The target is UPF0235 protein K9W46_05680 from Heimdallarchaeum: MQQQQDSLPKYKVRKLFSHPYFSIKKQSIFLKIYVKTRSPKEKIVVEEDKVVVFVKKPPDKGKANKEIISFLSKELNCSSNDIEIVSGMKSHFKTLKIDNKSEEEIIKFLERFKE

The starting binder is a nanobody, numbered sequentially along its chain: QVQLQESGGGLVQPGGSLRLSCAASGFTVKYSSMGWFRQAPGKEREFVAASRAFSGKTNYADSVKGRFTISTDNAKNTVYLQMNSLNSGDTAVYYCAARVNFFGVSPDPKKYQYWGQGTQVTVSS

Predicted starting complex, target first:
Amino acid sequence: MQQQQDSLPKYKVRKLFSHPYFSIKKQSIFLKIYVKTRSPKEKIVVEEDKVVVFVKKPPDKGKANKEIISFLSKELNCSSNDIEIVSGMKSHFKTLKIDNKSEEEIIKFLERFKE
Amino acid sequence: QVQLQESGGGLVQPGGSLRLSCAASGFTVKYSSMGWFRQAPGKEREFVAASRAFSGKTNYADSVKGRFTISTDNAKNTVYLQMNSLNSGDTAVYYCAARVNFFGVSPDPKKYQYWGQGTQVTVSS
């Protein structure tokens, strides 16, 4: 038997089946969200493995995307110009590029909406 | 590049105490979920303790509650495991683990992204 001197390899390669809430690249935050449209109210729920954003508008004609940017810029206390959807324009899973926010500010934001 | 380095293991008599340290680099311990796990020969890796310093949340295995304390020093980017009232059942290799940019203090080793190499703790009579 190969000694379990490599006793950790399978735990090291066993990545969780989810990605981190956000990553940082070149001073910008890349936040991953899951969007639910046509909701009765705007809200944010941070679950164990994803950030869920509820918006009222339908997905049609970019209405939900505009609402996401407006809602999140208000909650983050930043300009809507600081938030851009960089992936998932037509998907429930979106990545937002957020400028002019620190790692600590994003962490505090997410902590406010933790289940 | 994320790295975790455990230290502080050794030989201790029953009833004794030991403090393990885990120095981290490549991420911020304060904002992460940090865990301690252990593995005795012939046994599966088991959860010991976890904490998230930013939120103040902790989780302990029932077998160590009241005896072990997880804590952090954010300035040193280091997590600790204070182990008191040690018994032979605590003999194991102890591993530090990290879950970066997630919340929670999960007992599930599959939730942790990064692992140290381990440090041996031996409790002998």
């Amino acid at each position: 038997m190969q000694q379990q001197q490599d006793s950790l390899p399978k735990y090291k390669v066993r990545k969780l089946f989810s990605h981190p809430y956000f990553s940082i690249k070149k001073q910008s935050i890349f936040l991953k969200i899951y969007v639910k449209t046509r909701s009765p109210k705007e809200k944010i729920v941070v679950e164990e493995d994803k950030v869920v954003v509820f918006v009222k508008k339908p997905p049609d004609k970019g209405k939900a995307n505009k609402e996401i940017i407006s809602f999140l810029s208000k909650e983050l206390n930043c300009s809507s110009n600081d938030i851009e959807i960089v992936s998932g324009m037509k998907s429930h899973f979106k990545t937002l590029k957020i400028d002019n926010k620190s790692e600590e500010e994003i962490i505090k934001f997410l902590e406010r909406f933790k289940e | 590049q994320v790295q975790l380095q455990e230290s502080g293991g050794g030989l201790v008599q029953p009833g004794g105490s030991l403090r393990l340290s885990c120095a981290a680099s490549g991420f911020t311990v304060k904002y992460s979920s940090m865990g301690w796990f252990r593995q005795a020969p012939g046994k599966e890796r088991e959860f010991v303790a976890a904490s998230r310093a930013f939120s103040g949340k902790t989780n302990y295995a029932d077998s160590v509650k009241g005896r072990f304390t997880i804590s952090t020093d954010n300035a040193k980017n280091t997590v600790y495991l204070q182990m008191n009232s040690l018994n032979s059942g605590d003999t194991a290799v102890y591993y530090c683990a990290a879950r970066v940019n997630f919340f929670g203090v999960s007992p599930d080793p599959k939730k942790y992204q990064y692992w140290g190499q381990g440090t041996q703790v031996t409790v002998s009579s």

The target site includes a helical face, where hydrophobic Ile107 lies among Glu103, Glu104, Lys108 and Glu111. Nearby are the strand residues Phe22 and Val46, and loops bearing His19, Pro20, Tyr21, Glu48 and Lys114. All structures and binding changes here are computed, not measured. Each design is made from, and compared with, the best so far, called the incumbent.

How does R52F fare against the incumbent?

Result: It is predicted to fare worse. The binder's Arg52, in CDR2, forms a salt bridge with target Glu111. Phenylalanine has no charge to offer that carboxylate, which may be why the model cannot place this variant with confidence. The starting design remains the incumbent.

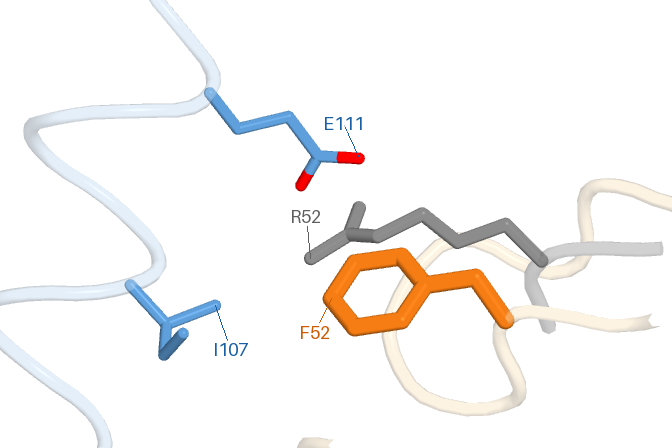
R52F is shown near target Ile107 and Glu111, with the old side chain gray, the new one orange and target residues blue. These views use one predicted model apiece and draw its polar contacts as dashes; some don't hold up in repeat predictions, and the text doesn't count them.

Does Y31H/N101T/G104K help, hurt or make no difference?

Result: It hurts the prediction badly. The binder's Tyr31, in CDR1, rests against target Glu103, Glu104 and Ile107 and hydrogen-bonds to Glu104. Its Asn101, in CDR3, hydrogen-bonds to the backbone of target Tyr21 and Phe22, while Gly104 has no lasting contact. No reliable pose emerges. Histidine's shorter reach, threonine's branching or lysine's added bulk could each contribute.

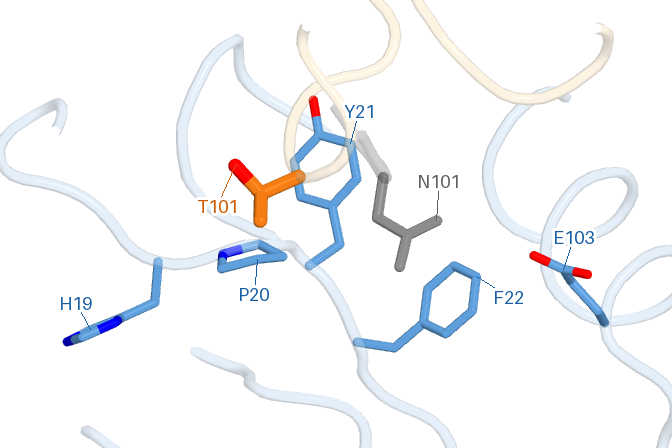
N101T is overlaid on the earlier pose, near target Tyr21, Phe22 and Glu103.

True or false: F54Y/F102R/F103L would favor binding.

Result: False; predicted binding is weaker. In CDR2, the binder's Phe54 lies on target Ile107, Lys108 and Glu111. In CDR3, Phe102 covers target His19, Pro20, Tyr21 and Asp49, and Phe103 meets Tyr21, Val46, Leu110, Glu111 and Lys114. The variant's placement is uncertain. Trading three nonpolar rings for more polar or smaller side chains plausibly loosens this packing.

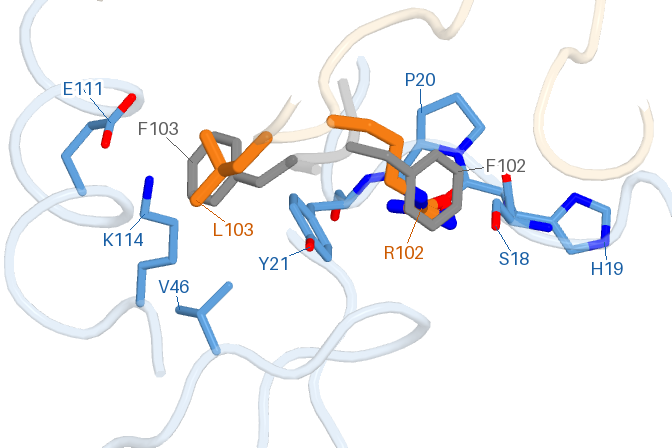
F102R/F103L is shown with target His19, Pro20, Tyr21 and Val46.

What consequence does R99K/G104Q/Y112M have for binding?

Result: Modelled binding becomes much weaker. Of these CDR3 residues, only Arg99 consistently touches the target, through a salt bridge with Glu48. Lysine keeps the charge but has less reach and fewer hydrogen-bond donors. The other two mutations could disturb the loop's shape, and without a dependable pose the cause stays open.

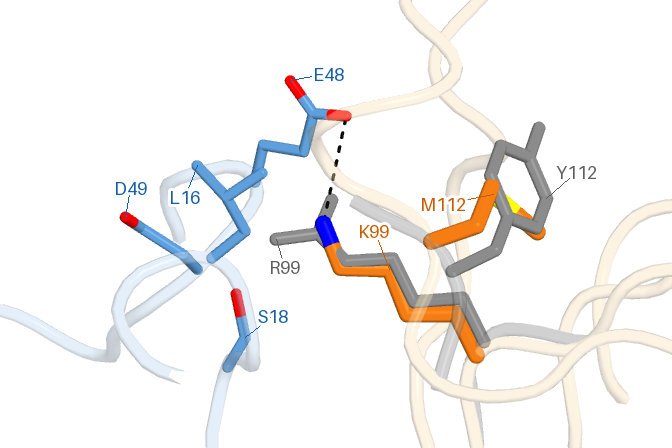
R99K/Y112M is shown with target Leu16, Ser18, Glu48 and Asp49.

Would Y31Q/F102S/Y112F likely compromise the binder's hold?

Result: Yes, severely, according to the prediction. The binder gives up the Tyr31 ring on the target helix and the Phe102 ring beside target Pro20, while position 112 merely loses a hydroxyl. The model settles on no arrangement. Glutamine and serine probably cover too little surface, though neither is tested alone.

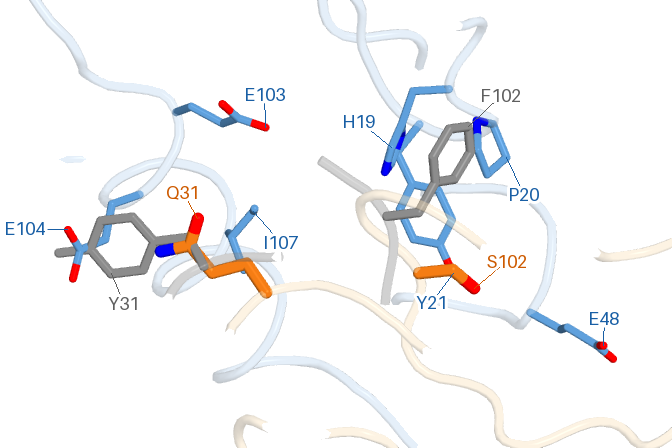
F102S/Y31Q is shown with target Pro20, Tyr21, Glu104 and Ile107.

How does R99D/F103N/K111S compare with the incumbent?

Result: It is predicted to fare far worse. The binder's Arg99 and Lys111, both in CDR3, form salt bridges with target Glu48. This design removes both positive charges, introduces a negative one, and swaps the Phe103 ring for a small amide. Repulsion and lost packing are both plausible reasons why no convincing complex appears.

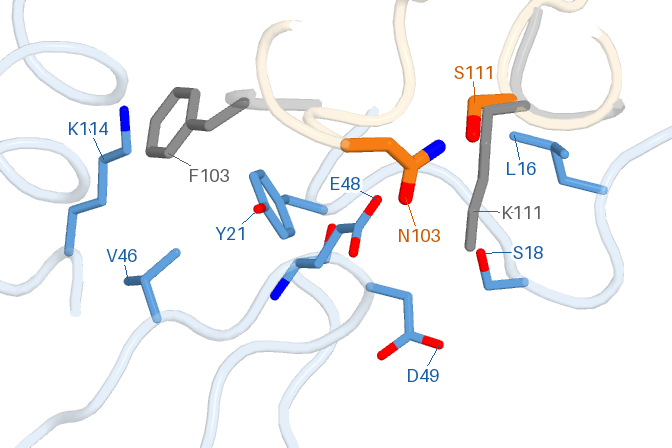
F103N/K111S is overlaid on the earlier pose, near target Leu16, Tyr21, Val46 and Glu48.

How would you rate Y31N/K57Y/F102G: helpful, harmful or neutral?

Result: Very harmful, in the model. The binder's Lys57, in CDR2, sits near the like charge of target Lys114, so replacing it might ease repulsion. Any such benefit is hidden in a design that also strips the rings from binder positions 31 and 102, and whose binding mode is unresolved.

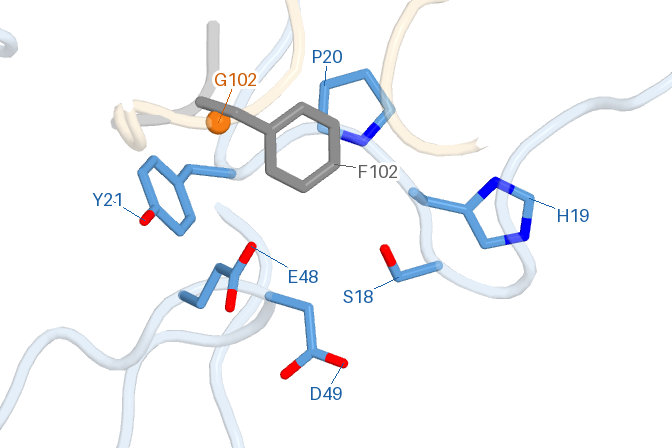
F102G is overlaid on the earlier pose, near target His19, Pro20, Tyr21 and Asp49.

Is it true that Y31I would favor binding?

Result: No; it strongly disfavors predicted binding, and the pose becomes uncertain. Isoleucine is hydrophobic, but offers neither a flat ring to lay on the target helix nor a hydroxyl for Glu104. This single mutation suggests that binder position 31 needs more than a greasy side chain.

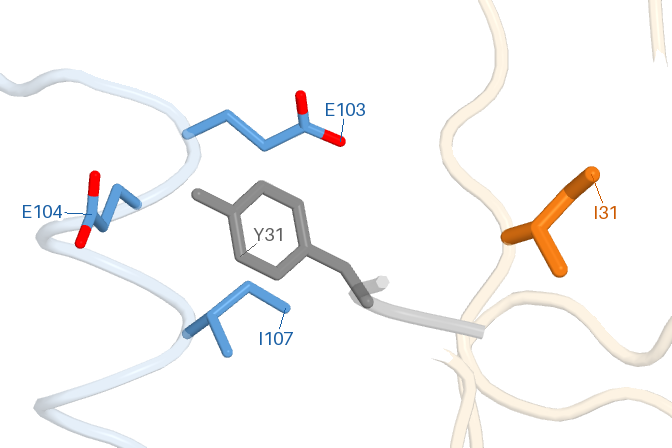
Y31I is overlaid on the earlier pose, near target Glu103, Glu104 and Ile107.

What does F102Y do to binding?

Result: Predicted binding becomes weaker. The binder keeps its ring and gains only a hydroxyl, yet the model no longer docks it confidently. The space by target His19, Pro20, Tyr21 and Asp49 may not accommodate that group, but the contacts do not settle the matter. The incumbent is still the starting design.

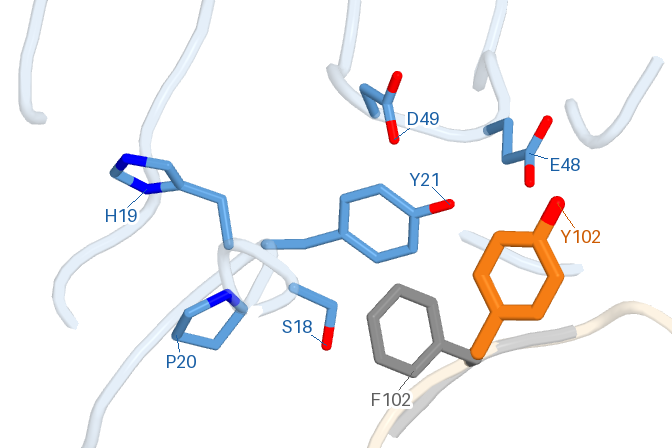
F102Y is shown with target His19, Pro20, Tyr21 and Asp49.

Is N101Y/F103W/S106T likely to loosen the binder's grip?

Result: Unlikely; the predicted grip tightens greatly, and this design becomes the incumbent. All three mutations lie in CDR3, and the pose shifts. The binder's Tyr101 gives up asparagine's backbone hydrogen bonds, but lies against target Phe22, Glu103 and Ile107 and hydrogen-bonds to Glu103. Trp103 keeps phenylalanine's contacts except for target Leu110. Position 106 has no regular partner before or after.

Elsewhere, the binder's Thr28 gains a hydrogen bond to target Glu103, and Arg99 gains one to the backbone of Glu48. Binder Phe54 leaves target Lys108 and Glu111, and Phe102 leaves His19. Tyrosine seems suited to a spot where nonpolar residues border an acid, though the gain belongs to the three mutations together.

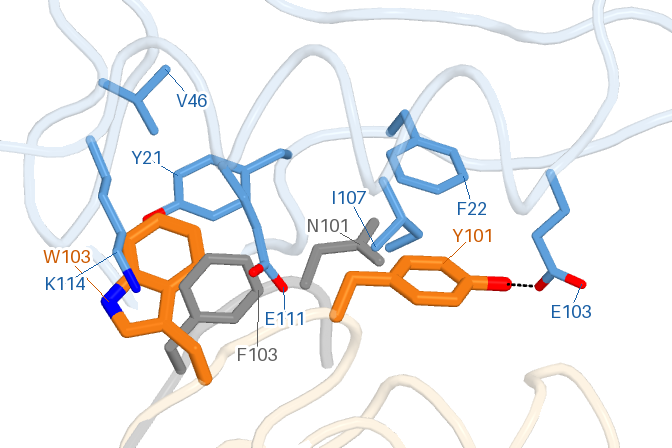
F103W/N101Y is shown near target Tyr21, Phe22, Val46, Glu103 and Ile107, with the old binder overlaid on the new pose.

How does Y112H fare against the incumbent?

Result: It is predicted to fare better and becomes the new incumbent. Neither tyrosine nor histidine at this CDR3 position keeps in touch with the target. The binder's Phe54 regains target Lys108, while Phe102 loses Tyr21 and Trp103 loses Glu111. These changes do not explain the gain, which may come indirectly from the loop's shape.

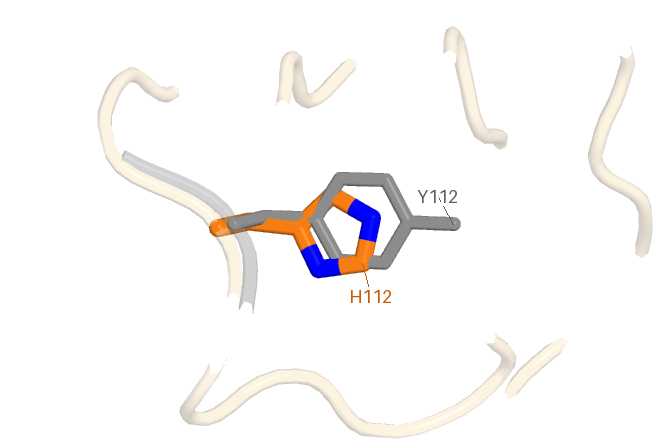
Y112H is shown with no target residue close enough to draw.

Does Y31F/F54M/F102S help, hurt or leave things unchanged?

Result: It hurts predicted binding greatly. In a shifted pose, the binder's Phe31 keeps tyrosine's packing but cannot hydrogen-bond to target Glu104. Met54 touches target Ile107 and Lys108 but misses Glu111, and Ser102 loses the contact that phenylalanine makes with Glu48 in the incumbent.

The binder's Arg99 also loses target Phe17 and its bond to the Glu48 backbone, and Val100 leaves Pro20. Added contacts from Trp103 and Lys111 apparently fail to compensate. The blame cannot be assigned to one mutation, and the incumbent stands.

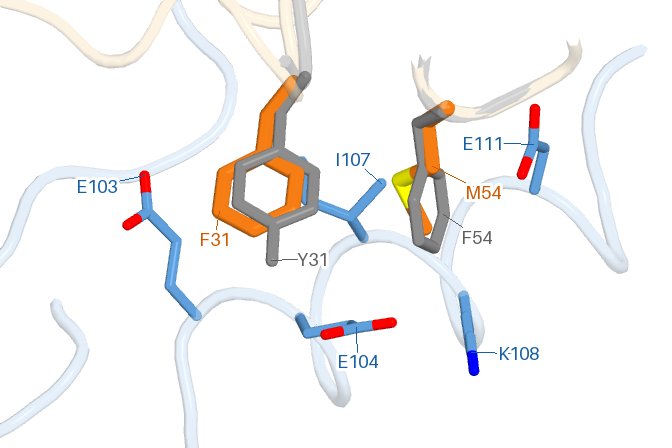
Y31F/F54M is shown near target Glu104, Ile107, Lys108 and Glu111, with the old binder overlaid on the new pose.

True or false: on the present incumbent, R52F would favor binding.

Result: False; it is predicted to disfavor binding strongly. The binder's Arg52 still pairs with target Glu111, and removing it again leaves no trustworthy pose. The remodelled CDR3 does not appear to make this salt bridge dispensable.

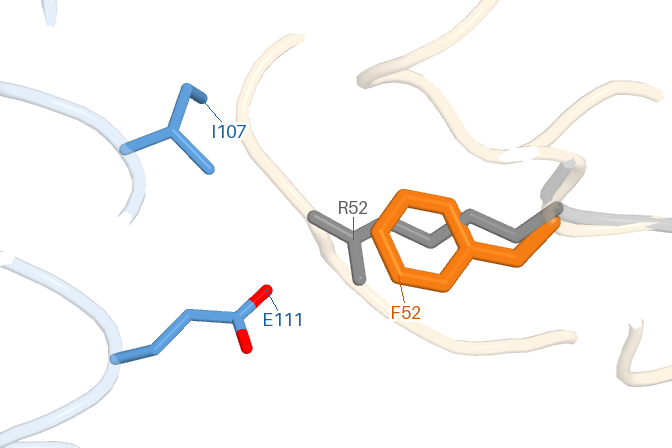
R52F is overlaid on the earlier pose, near target Ile107 and Glu111.

What effect does R52Y have on binding?

Result: Computed binding becomes much weaker, with the binder's position in doubt. Tyrosine could in principle hydrogen-bond to target Glu111, but it does no evident good. Together with phenylalanine, it suggests that the site wants arginine's charge or flexible reach.

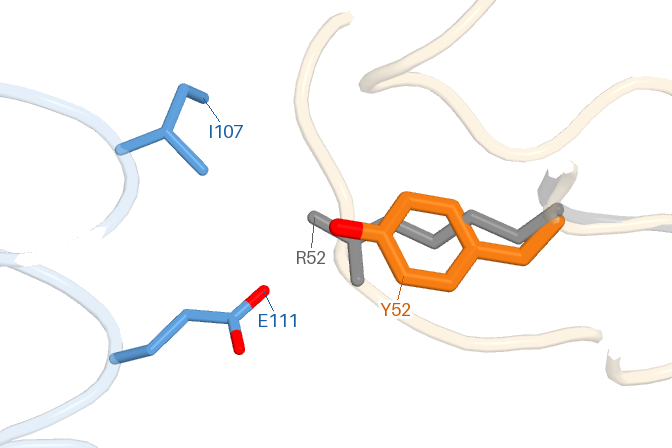
R52Y is overlaid on the earlier pose, near target Ile107 and Glu111.

Would Y101L likely compromise the hold on the target?

Result: Yes, the modelled hold weakens sharply. In the incumbent, binder Tyr101 lies against target Phe22 and Ile107 and hydrogen-bonds to Glu103. Leucine is nonpolar but shorter, with no hydroxyl, and yields no credible pose. The ring, the hydrogen bond or both probably matter.

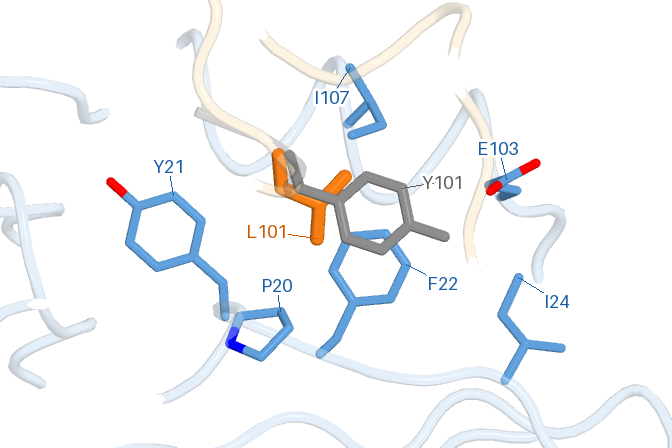
Y101L is overlaid on the earlier pose, near target Phe22, Glu103 and Ile107.

Briefly, how does Y101N/K110L/Q113L compare with the incumbent?

Result: It is predicted to fare far worse, and cannot be placed reliably. Binder position 101 reverts to asparagine, giving up the ring. Also in CDR3, Lys110 only grazes target Phe17, while Gln113 hydrogen-bonds to the backbone of His19, which a leucine side chain cannot do. Losing tyrosine is a likely contributor, but the leucines may add to the damage.

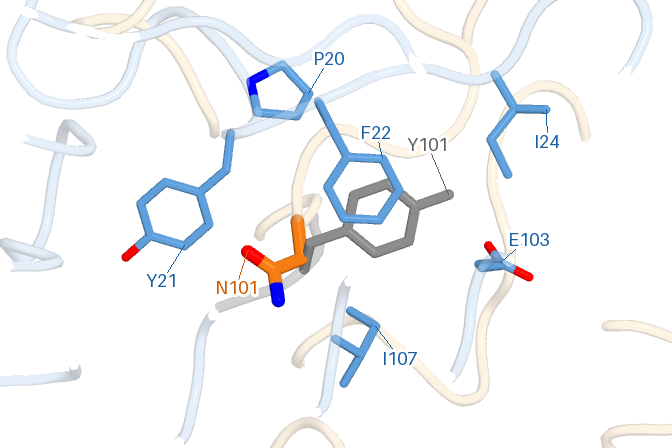
Y101N is overlaid on the earlier pose, near target Phe22, Glu103 and Ile107.

The best design overall carries N101Y/F103W/S106T/Y112H. It has a confidently modelled interface and is predicted to bind far better than the start. Its sequence is: QVQLQESGGGLVQPGGSLRLSCAASGFTVKYSSMGWFRQAPGKEREFVAASRAFSGKTNYADSVKGRFTISTDNAKNTVYLQMNSLNSGDTAVYYCAARVYFWGVTPDPKKHQYWGQGTQVTVSS

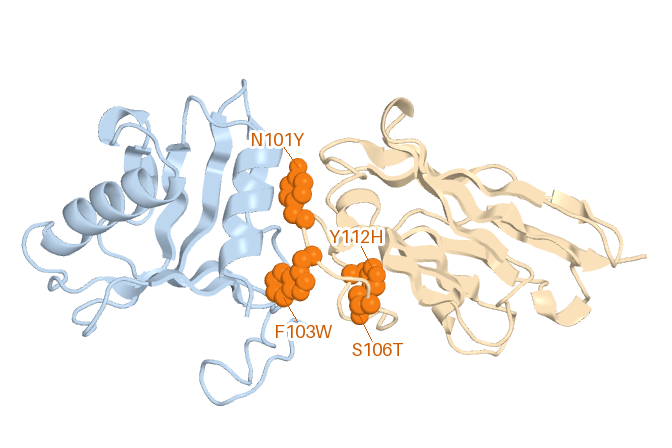
The final complex shows the target in pale blue and the binder in pale orange, with side chains that differ from the start as orange spheres.

So what does this target want from a binder?

The predictions favor aromatic rings around target Ile107, with hydroxyls for the neighboring acids. Binder Tyr31 bonds to target Glu104, and Tyr101 bonds to Glu103 while touching Phe22. Phe54 adds packing along the helix, and Thr28 supplies another bond to Glu103. A large ring at binder position 103, tryptophan in the best design, covers target Tyr21, Val46, Glu47 and Lys114.

They also favor positive charges opposite the target's glutamates: binder Arg52 for Glu111, and Arg99 and Lys111 for Glu48, beside which Phe102 rests. Histidine is preferred to tyrosine at binder position 112, for reasons the contacts leave unclear.

The clearest things to avoid are phenylalanine or tyrosine at binder position 52, isoleucine at 31, leucine at 101 and, at least in the starting design, tyrosine at 102. Shrinking the interface rings or removing the charges facing target Glu48 is also disfavored, though much of that evidence comes from combined mutations.